# Designing a nanobody against an Arm DNA-binding domain-containing protein

The target is an Arm DNA-binding domain-containing protein from Bacteroidales.

Target sequence: MSTTVNVVCYKSKVLKNNESPLMIRVCKDWKMKYQSLGISILPKYWDFKANKPTSKCPNKEYTERLIAEKVKVYTDKVIGFKSQEKNLQQLL

Starting nanobody, numbered sequentially along the chain: QVQLVESGGGLVQAGGSLRLSCAASGFTVSDYDMAWYRQAPGKEREWVAAIYFDTGETKYADSVKGRFTISRDNAKNTVYLQMNSLKPEDTAVYYCYVYDGGDYWGQGTQVTVSA

Predicted complex (target, then binder):
């Protein structure tokens, strides 16, 4: 059983503030799932190879912490560690 | 309108090869992750391969690694699945997939591998 989780910037989507949405991409057991993180960023401040903010991103550390927090909430709810997986499914 | 149209399926003997095509419209294939899934009779639909828009990295299910190759041709707005060394267990309907605010699937193309 293999699960991969990535944060990606969908640069083809441009929101009203010219930013692009950050999405969580999950591939688990025959299925790919996508969820918005509710965060956006200017594509020029996103490193598409490393999938994290660039060194020139304003408020980079805050943005990285916010991303990590949202990923943790998502993974705790929907992907879960072994001991929590059943409870996360009920929350969905 | 997001639309995906698969083609290239057919009947082939074990050990043979096929190339599937997924012609996309309503979006540019290089801007989105693209994937192939398959569904054999009586089984759940399973992921086969993906190509990530951001890195170009390709990913494969263990059952097809080394035999299948996903690729894209941006000029034709088309995604391909090259299937080599085909086995009877590869028999399935193959579906192209994209996520763009929702799940989008093609109609599927049948691949049948005879012993």
């Amino acid at each position: 059983m293999s699960t991969t989780v990535n944060v990606v910037c969908y640069k083809s989507k441009v929101l009203k503030n010219n930013e692009s949405p950050l999405m969580i991409r999950v591939c688990k057991d025959w299925k790919m799932k996508y969820q918005s993180l509710g965060i956006s960023i200017l594509p020029k401040y996103w490193d598409f190879k490393a999938n994290k903010p660039t060194s020139k991103c304003p408020n980079k550390e805050y943005t990285e912490r916010l991303i990590a927090e949202k990923v943790k909430v998502y993974t705790d709810k929907v992907i879960g560690f072994k001991s929590q997986e059943k409870n996360l499914q009920q929350l969905l | 309108q997001v639309q995906l149209v698969e083609s290239g399926g057919g009947l082939v003997q074990a050990g043979g090869s096929l190339r599937l095509s997924c012609a996309a419209s309503g979006f540019t294939v290089s801007d989105y992750d693209m994937a192939w899934y398959r569904q054999a009779p009586g089984k759940e639909r399973e992921w086969v391969a993906a190509i990530y828009f951001d890195t170009g990295e390709t990913k494969y299910a263990d059952s097809v690694k080394g035999r299948f190759t996903i690729s894209r041709d941006n000029a034709k707005n088309t995604v391909y699945l090259q299937m080599n060394s085909l086995k009877p267990e590869d028999t399935a309907v193959y579906y192209c997939y994209v996520y763009d605010g929702g799940d989008y699937w093609g109609q599927g193309t049948q691949v049948t591998v005879s012993a």

All structures and binding effects here are computed rather than measured, so experiments might show something different.

## Y52E/D54Q

In the binder's CDR2 loop, Y52 rests against target R25, while D54 forms a salt bridge with that arginine and a hydrogen bond with target N51. Following Y52E/D54Q, predicted affinity falls sharply from the starting design, which remains the running best.

The mutant cannot be placed reliably on the target. A negative charge at 52 apparently cannot make up for losing the ring and the original carboxylate together.

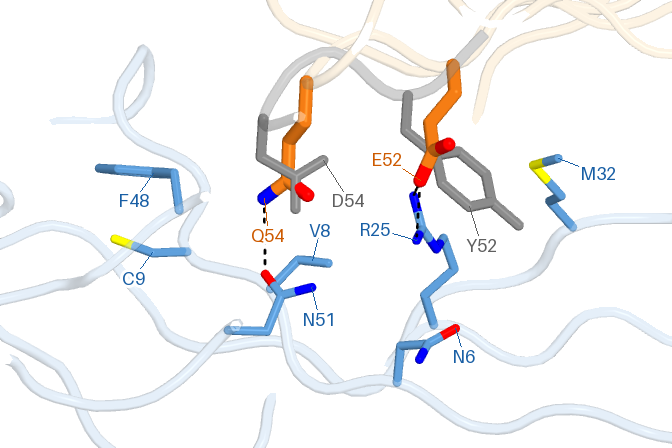
Y52E/D54Q near target R25, M32 and N51, with old side chains gray, new ones orange and target residues blue. Dashes in these pictures mark polar contacts in a single prediction; the text follows the consensus of the predictions, so the two can differ.

## T55S

Binder T55, also in CDR2, only grazes target F48 and N51. What T55S does to predicted binding is essentially nothing, and it is not kept. The serine has no lasting contact, suggesting that threonine's methyl group contributes little.

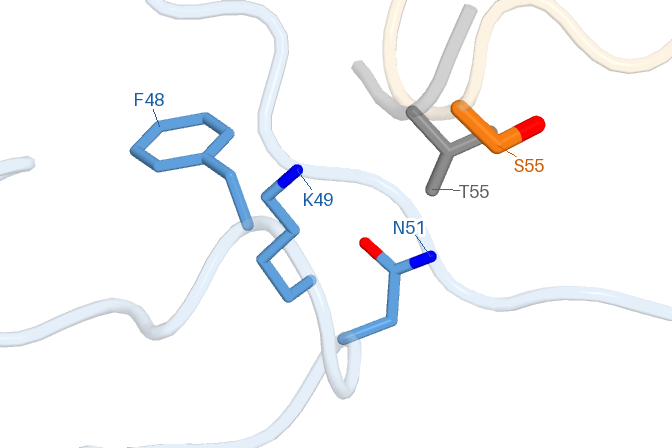
T55S beside target F48, K49 and N51.

## D33Y

In CDR1, binder D33 forms a salt bridge with target R25 and lies against target Y34, to which it also hydrogen-bonds. The modelled consequence of D33Y for complex formation is a large loss, so D33 stays.

No dependable bound structure emerges. Tyrosine removes a charge partner for R25 and may also be too bulky here.

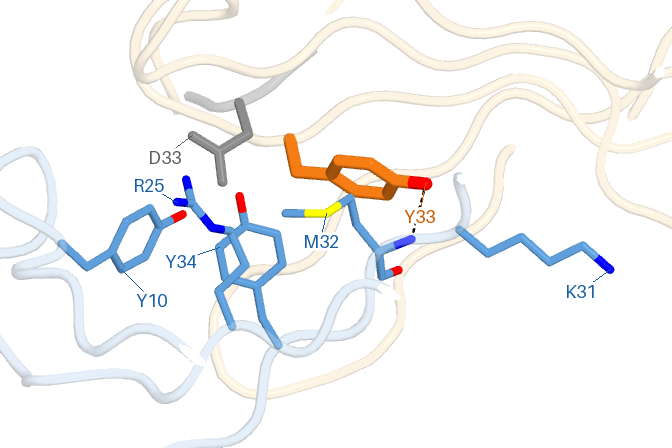
D33Y among target Y10, R25 and Y34.

## E57T/Y99F

Binder E57, in CDR2, has no stable target contact, whereas Y99, in CDR3, leans on target M23 and Y34. With E57T/Y99F, the binder is predicted to bind more readily, and this becomes the running best.

T57 also lacks a stable contact. F99 keeps the old packing and adds target Y10, through both packing and a backbone hydrogen bond, while binder D100 gains a backbone hydrogen bond to target K13. Removing the hydroxyl may suit the largely nonpolar patch around position 99, though neither substitution is tested alone.

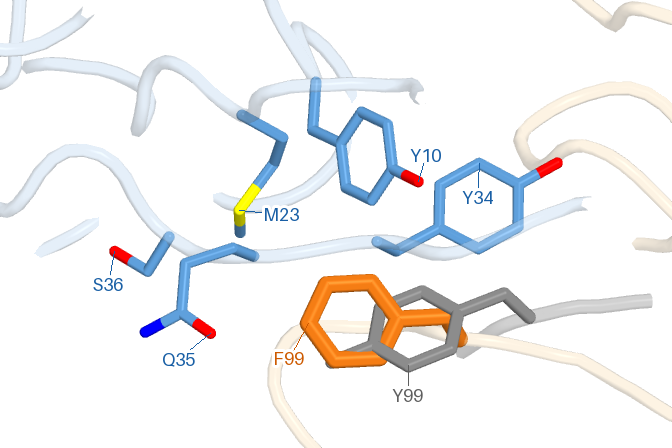
Y99F with target Y10, M23 and Y34.

## Y32A

The ring of binder Y32, in CDR1, sits against target Y10. The Y32A mutant's modelled engagement with the target intensifies, making it the running best.

A32 has no persistent contact, but its neighbours change partners. Binder D31 trades a hydrogen bond and packing with target S12 for a salt bridge and packing with target K11. Binder D33 gains a hydrogen bond to target Y10 as F99 loses its own. The smaller side chain plausibly lets the loop settle into a better arrangement.

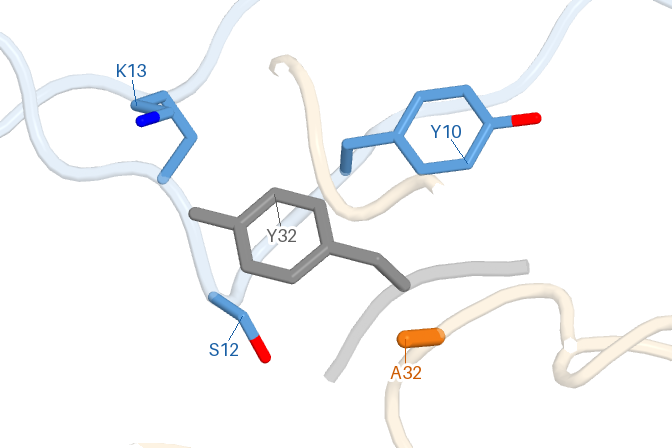
Y32A near target Y10, S12 and K13.

## F53Q/F99I

Binder F53, in CDR2, nestles among target V8, Y10 and F48, and F99 meets target Y10, M23 and Y34. Computed affinity after F53Q/F99I drops far below the running best, so both phenylalanines stay.

The binding geometry becomes uncertain. Polar glutamine and branched isoleucine may be poor replacements for flat rings around Y10, but their effects cannot be separated.

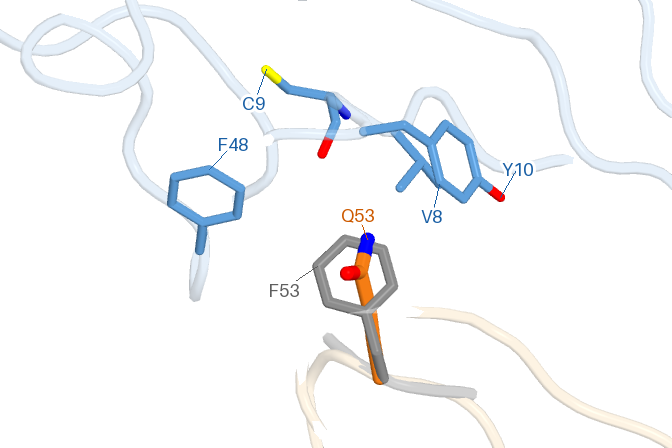
F53Q laid onto the earlier design's pose, with target V8, Y10 and F48.

## A50S/G56D

In CDR2, binder A50 touches target M32, while G56 has no regular partner. What A50S/G56D does to predicted binding is reduce it, and the pair is dropped.

S50 only brushes M32, and D56 finds no steady contact. The cost could come from weaker packing, from the added charge or from losing glycine's backbone freedom.

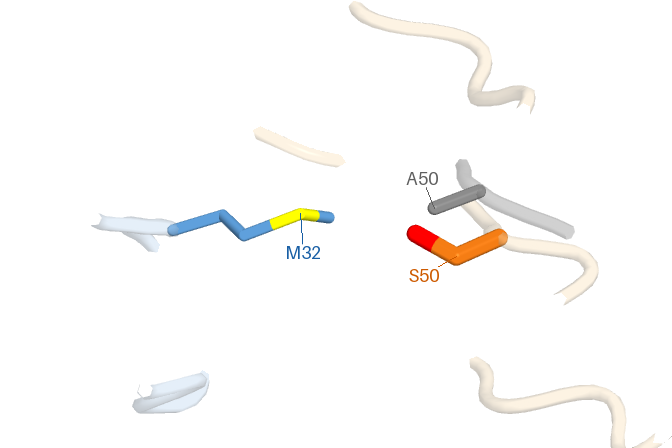
A50S next to target M32.

## A50S/Y97N

Binder A50 again starts against target M32, and Y97, in CDR3, lies against target Y34. The predicted consequence of A50S/Y97N is a gain in complex formation, and both substitutions enter the running best.

The local contacts do not explain this, since S50 skims M32 and N97 holds no steady contact. Elsewhere, binder W47 gains packing with target K31, binder F53 reaches target K11, and the backbones of binder D62 and target D29 hydrogen-bond. The binder may have shifted slightly. Because A50S appears in both a loss and a gain, its companion substitution probably matters.

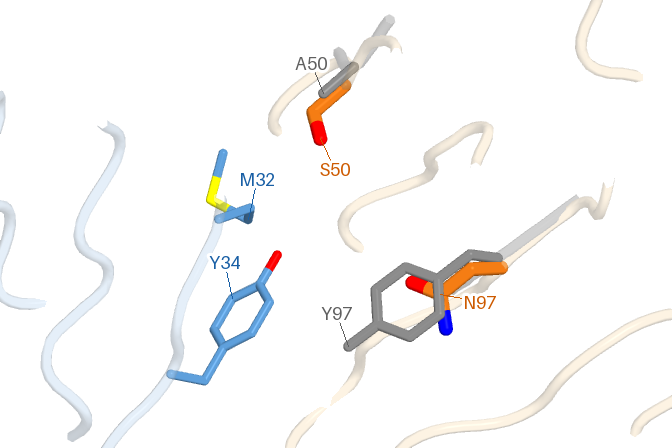
A50S/Y97N with target M32 and Y34.

## D31G

Binder D31 now has a salt bridge to target K11 and a backbone hydrogen bond to target S12. Carrying D31G, the binder is expected to bind far less readily, so aspartate is retained.

No convincing complex is found. Glycine cannot pair with the lysine and may also loosen CDR1.

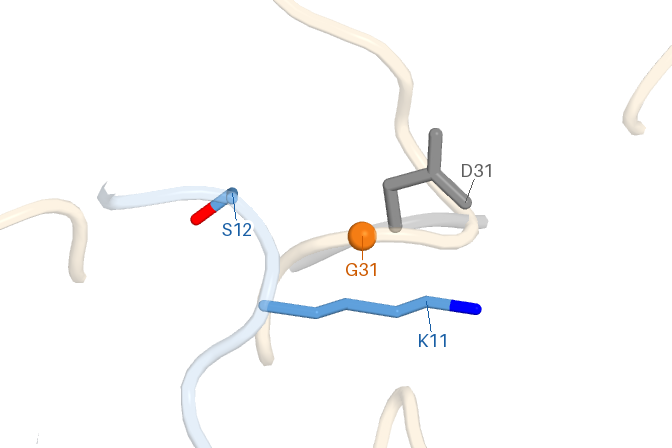
D31G beside target K11 and S12.

## D33V/Y52H

Binder D33 hydrogen-bonds to target Y10 and Y34 and pairs with target R25, while binder Y52 covers R25 and target M32. Modelled engagement fades sharply with D33V/Y52H, and the running best stands.

The new contacts cannot be assigned. Losing the carboxylate is a likely cause, consistent with D33Y, although the smaller ring at 52 may contribute.

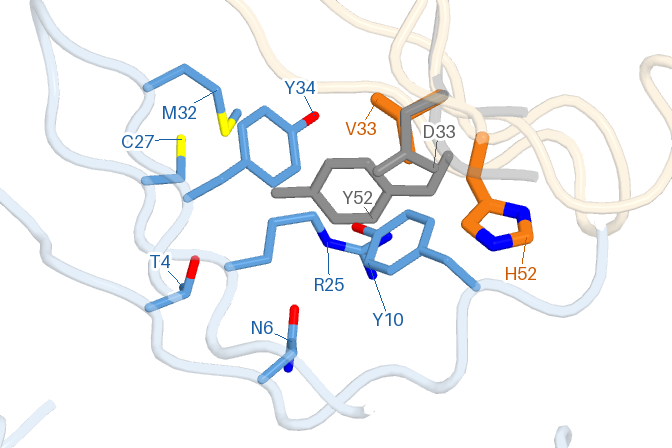
D33V/Y52H superimposed on the earlier design's pose, with target Y10, R25, M32 and Y34.

## F53S/G101Y

Binder F53 contacts target V8, Y10, K11 and F48, and G101, in CDR3, just reaches target Y10, K13 and M23. Predicted affinity decreases steeply following F53S/G101Y, and neither substitution is kept.

The mutant has no well-defined placement. Serine may leave the hydrophobic patch uncovered, tyrosine may crowd the interface at 101, or both.

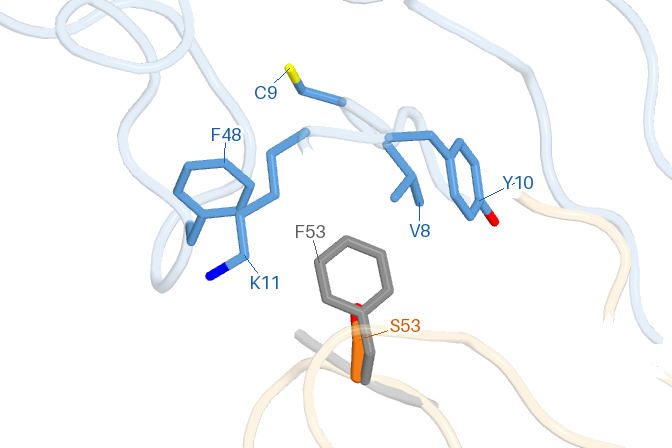
F53S overlaid on the earlier design's pose, with target V8, Y10, K11 and F48.

## S50T/F53Y

Binder S50 makes only glancing contact with target M32, and F53 occupies the patch formed by target V8, Y10, K11 and F48. S50T/F53Y does essentially nothing to computed binding, so the running best is unchanged.

T50 packs against M32, and Y53 keeps the ring's contacts while adding hydrogen bonds to the backbone of target C9 and K11. Binder D33 gains packing with target Y34, but binder D31 loses its salt bridge to K11. The gains and the loss may cancel.

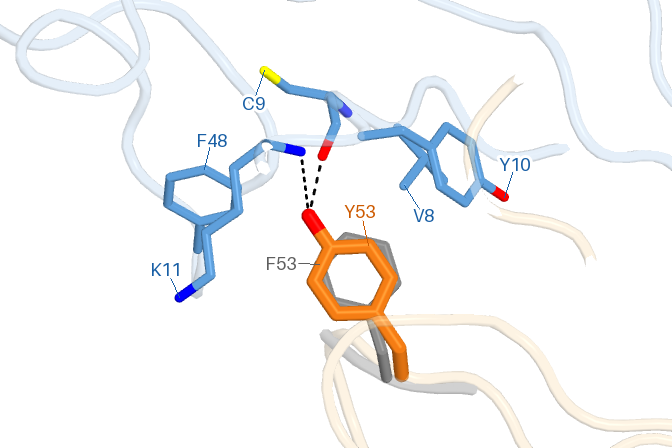
F53Y among target V8, C9, Y10, K11 and F48.

## D54V/D100I

Binder D54 pairs with target R25 and hydrogen-bonds to target N51, whereas D100 now lies at the fringe of target Y10 and K13. For complex formation, D54V/D100I brings a large predicted loss, and both aspartates stay.

No trustworthy pose results. Valine can make neither of D54's polar interactions, which makes it the likelier cause, but D100I may share the blame.

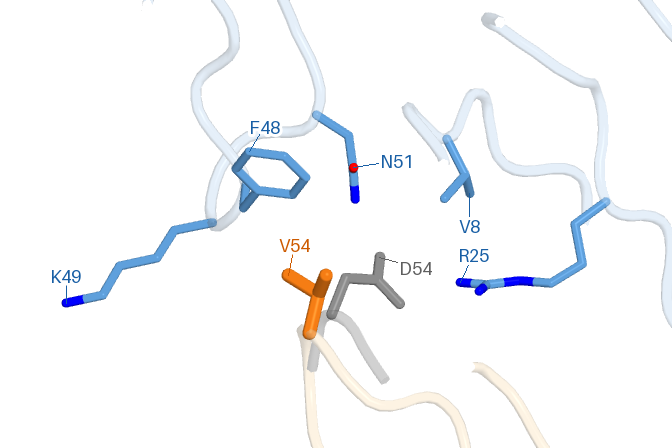
D54V laid onto the earlier design's pose, with target R25, F48 and N51.

## Y52R

Binder Y52 lies across target R25 and M32. With Y52R, the binder is predicted to bind much less readily, so tyrosine remains.

The bound arrangement is unresolved. Arginine removes the aromatic surface and would put a positive charge beside R25, and either could hurt.

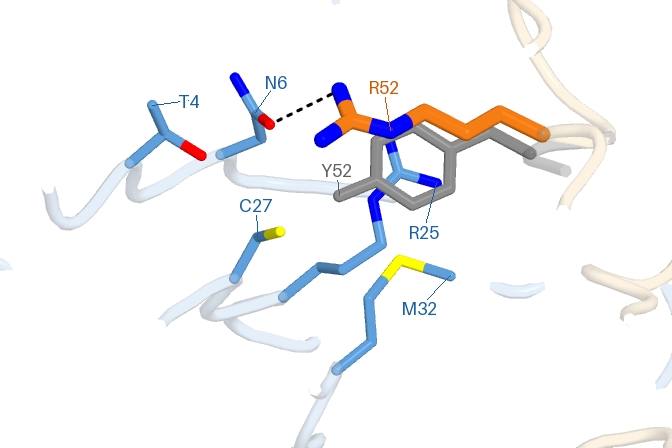
Y52R near target R25, C27 and M32.

## F53L/G101E

Binder F53 fits against target V8, Y10, K11 and F48, while G101 lightly meets target Y10, K13 and M23. The F53L/G101E mutant's computed engagement fades greatly, and it is set aside.

There is no reliable complex to inspect. Leucine is hydrophobic but may lack the shape needed at 53; alternatively, position 101 may have no room for glutamate.

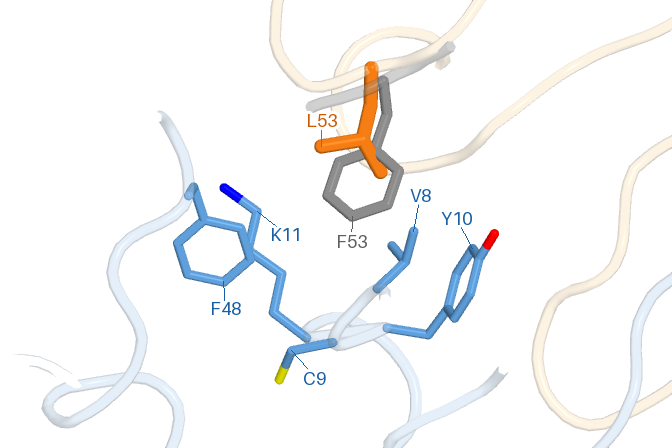
F53L superimposed on the earlier design's pose, with target V8, Y10, K11 and F48.

## D31E/G101A

Binder D31 engages target K11 and S12, and G101 sits at the edge of target Y10, K13 and M23. Following D31E/G101A, predicted affinity decreases greatly, leaving the running best in place.

Although both substitutions are conservative, the mutant cannot be positioned with confidence. Glutamate's extra length may spoil the salt bridge, or even a methyl group at 101 may disturb CDR3.

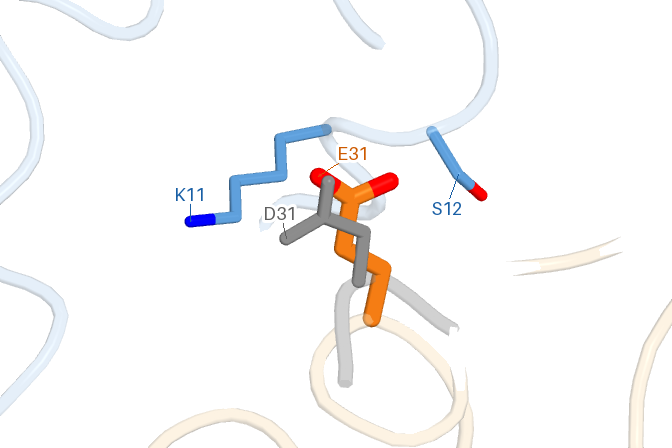
D31E beside target K11 and S12.

## The overall best: Y32A/A50S/E57T/Y97N/Y99F

The best design combines E57T/Y99F, Y32A and A50S/Y97N. It is predicted to bind far better than the start, with a confidently modelled interface.

Final sequence: QVQLVESGGGLVQAGGSLRLSCAASGFTVSDADMAWYRQAPGKEREWVASIYFDTGTTKYADSVKGRFTISRDNAKNTVYLQMNSLKPEDTAVYYCNVFDGGDYWGQGTQVTVSA

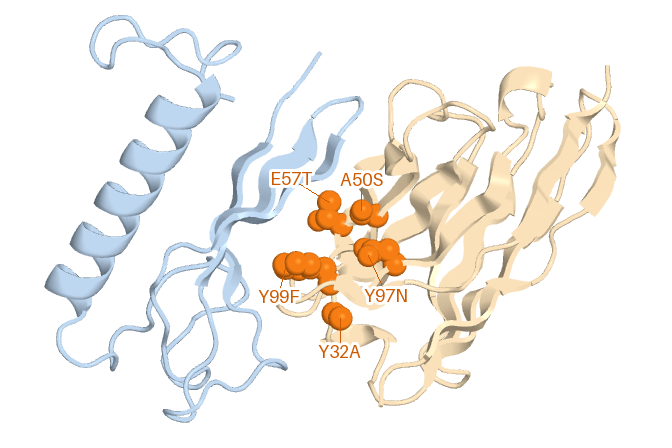
The whole final complex, with the target pale blue, the binder pale orange and side chains that differ from the start as orange spheres.

## What this target wants from a binder

The predictions favor aspartates facing the target's positive charges: binder D31 for target K11, and D33 and D54 for target R25. Single substitutions support D31 and D33, while the case for D54 rests on paired ones.

They also favor aromatic rings beside these salt bridges: binder Y52 over target R25 and M32, phenylalanine or perhaps tyrosine at 53 against target V8, Y10 and F48, and F99 against target Y10, M23 and Y34. Other modelled contacts are untested by substitution. Binder W47 meets target C27, W30, K31 and M32, binder K59 touches C27, and binder D62 and K65 engage target D29.

Not every ring is needed. Alanine is preferred to tyrosine at binder position 32, and Y97 can give way to asparagine, at least alongside A50S. The predictions argue against removing the key aspartates, placing arginine at 52 and, less directly, losing the ring at 53. Keeping G101 is prudent too, since every mutant that replaces it fares far worse, though each also alters another interface residue.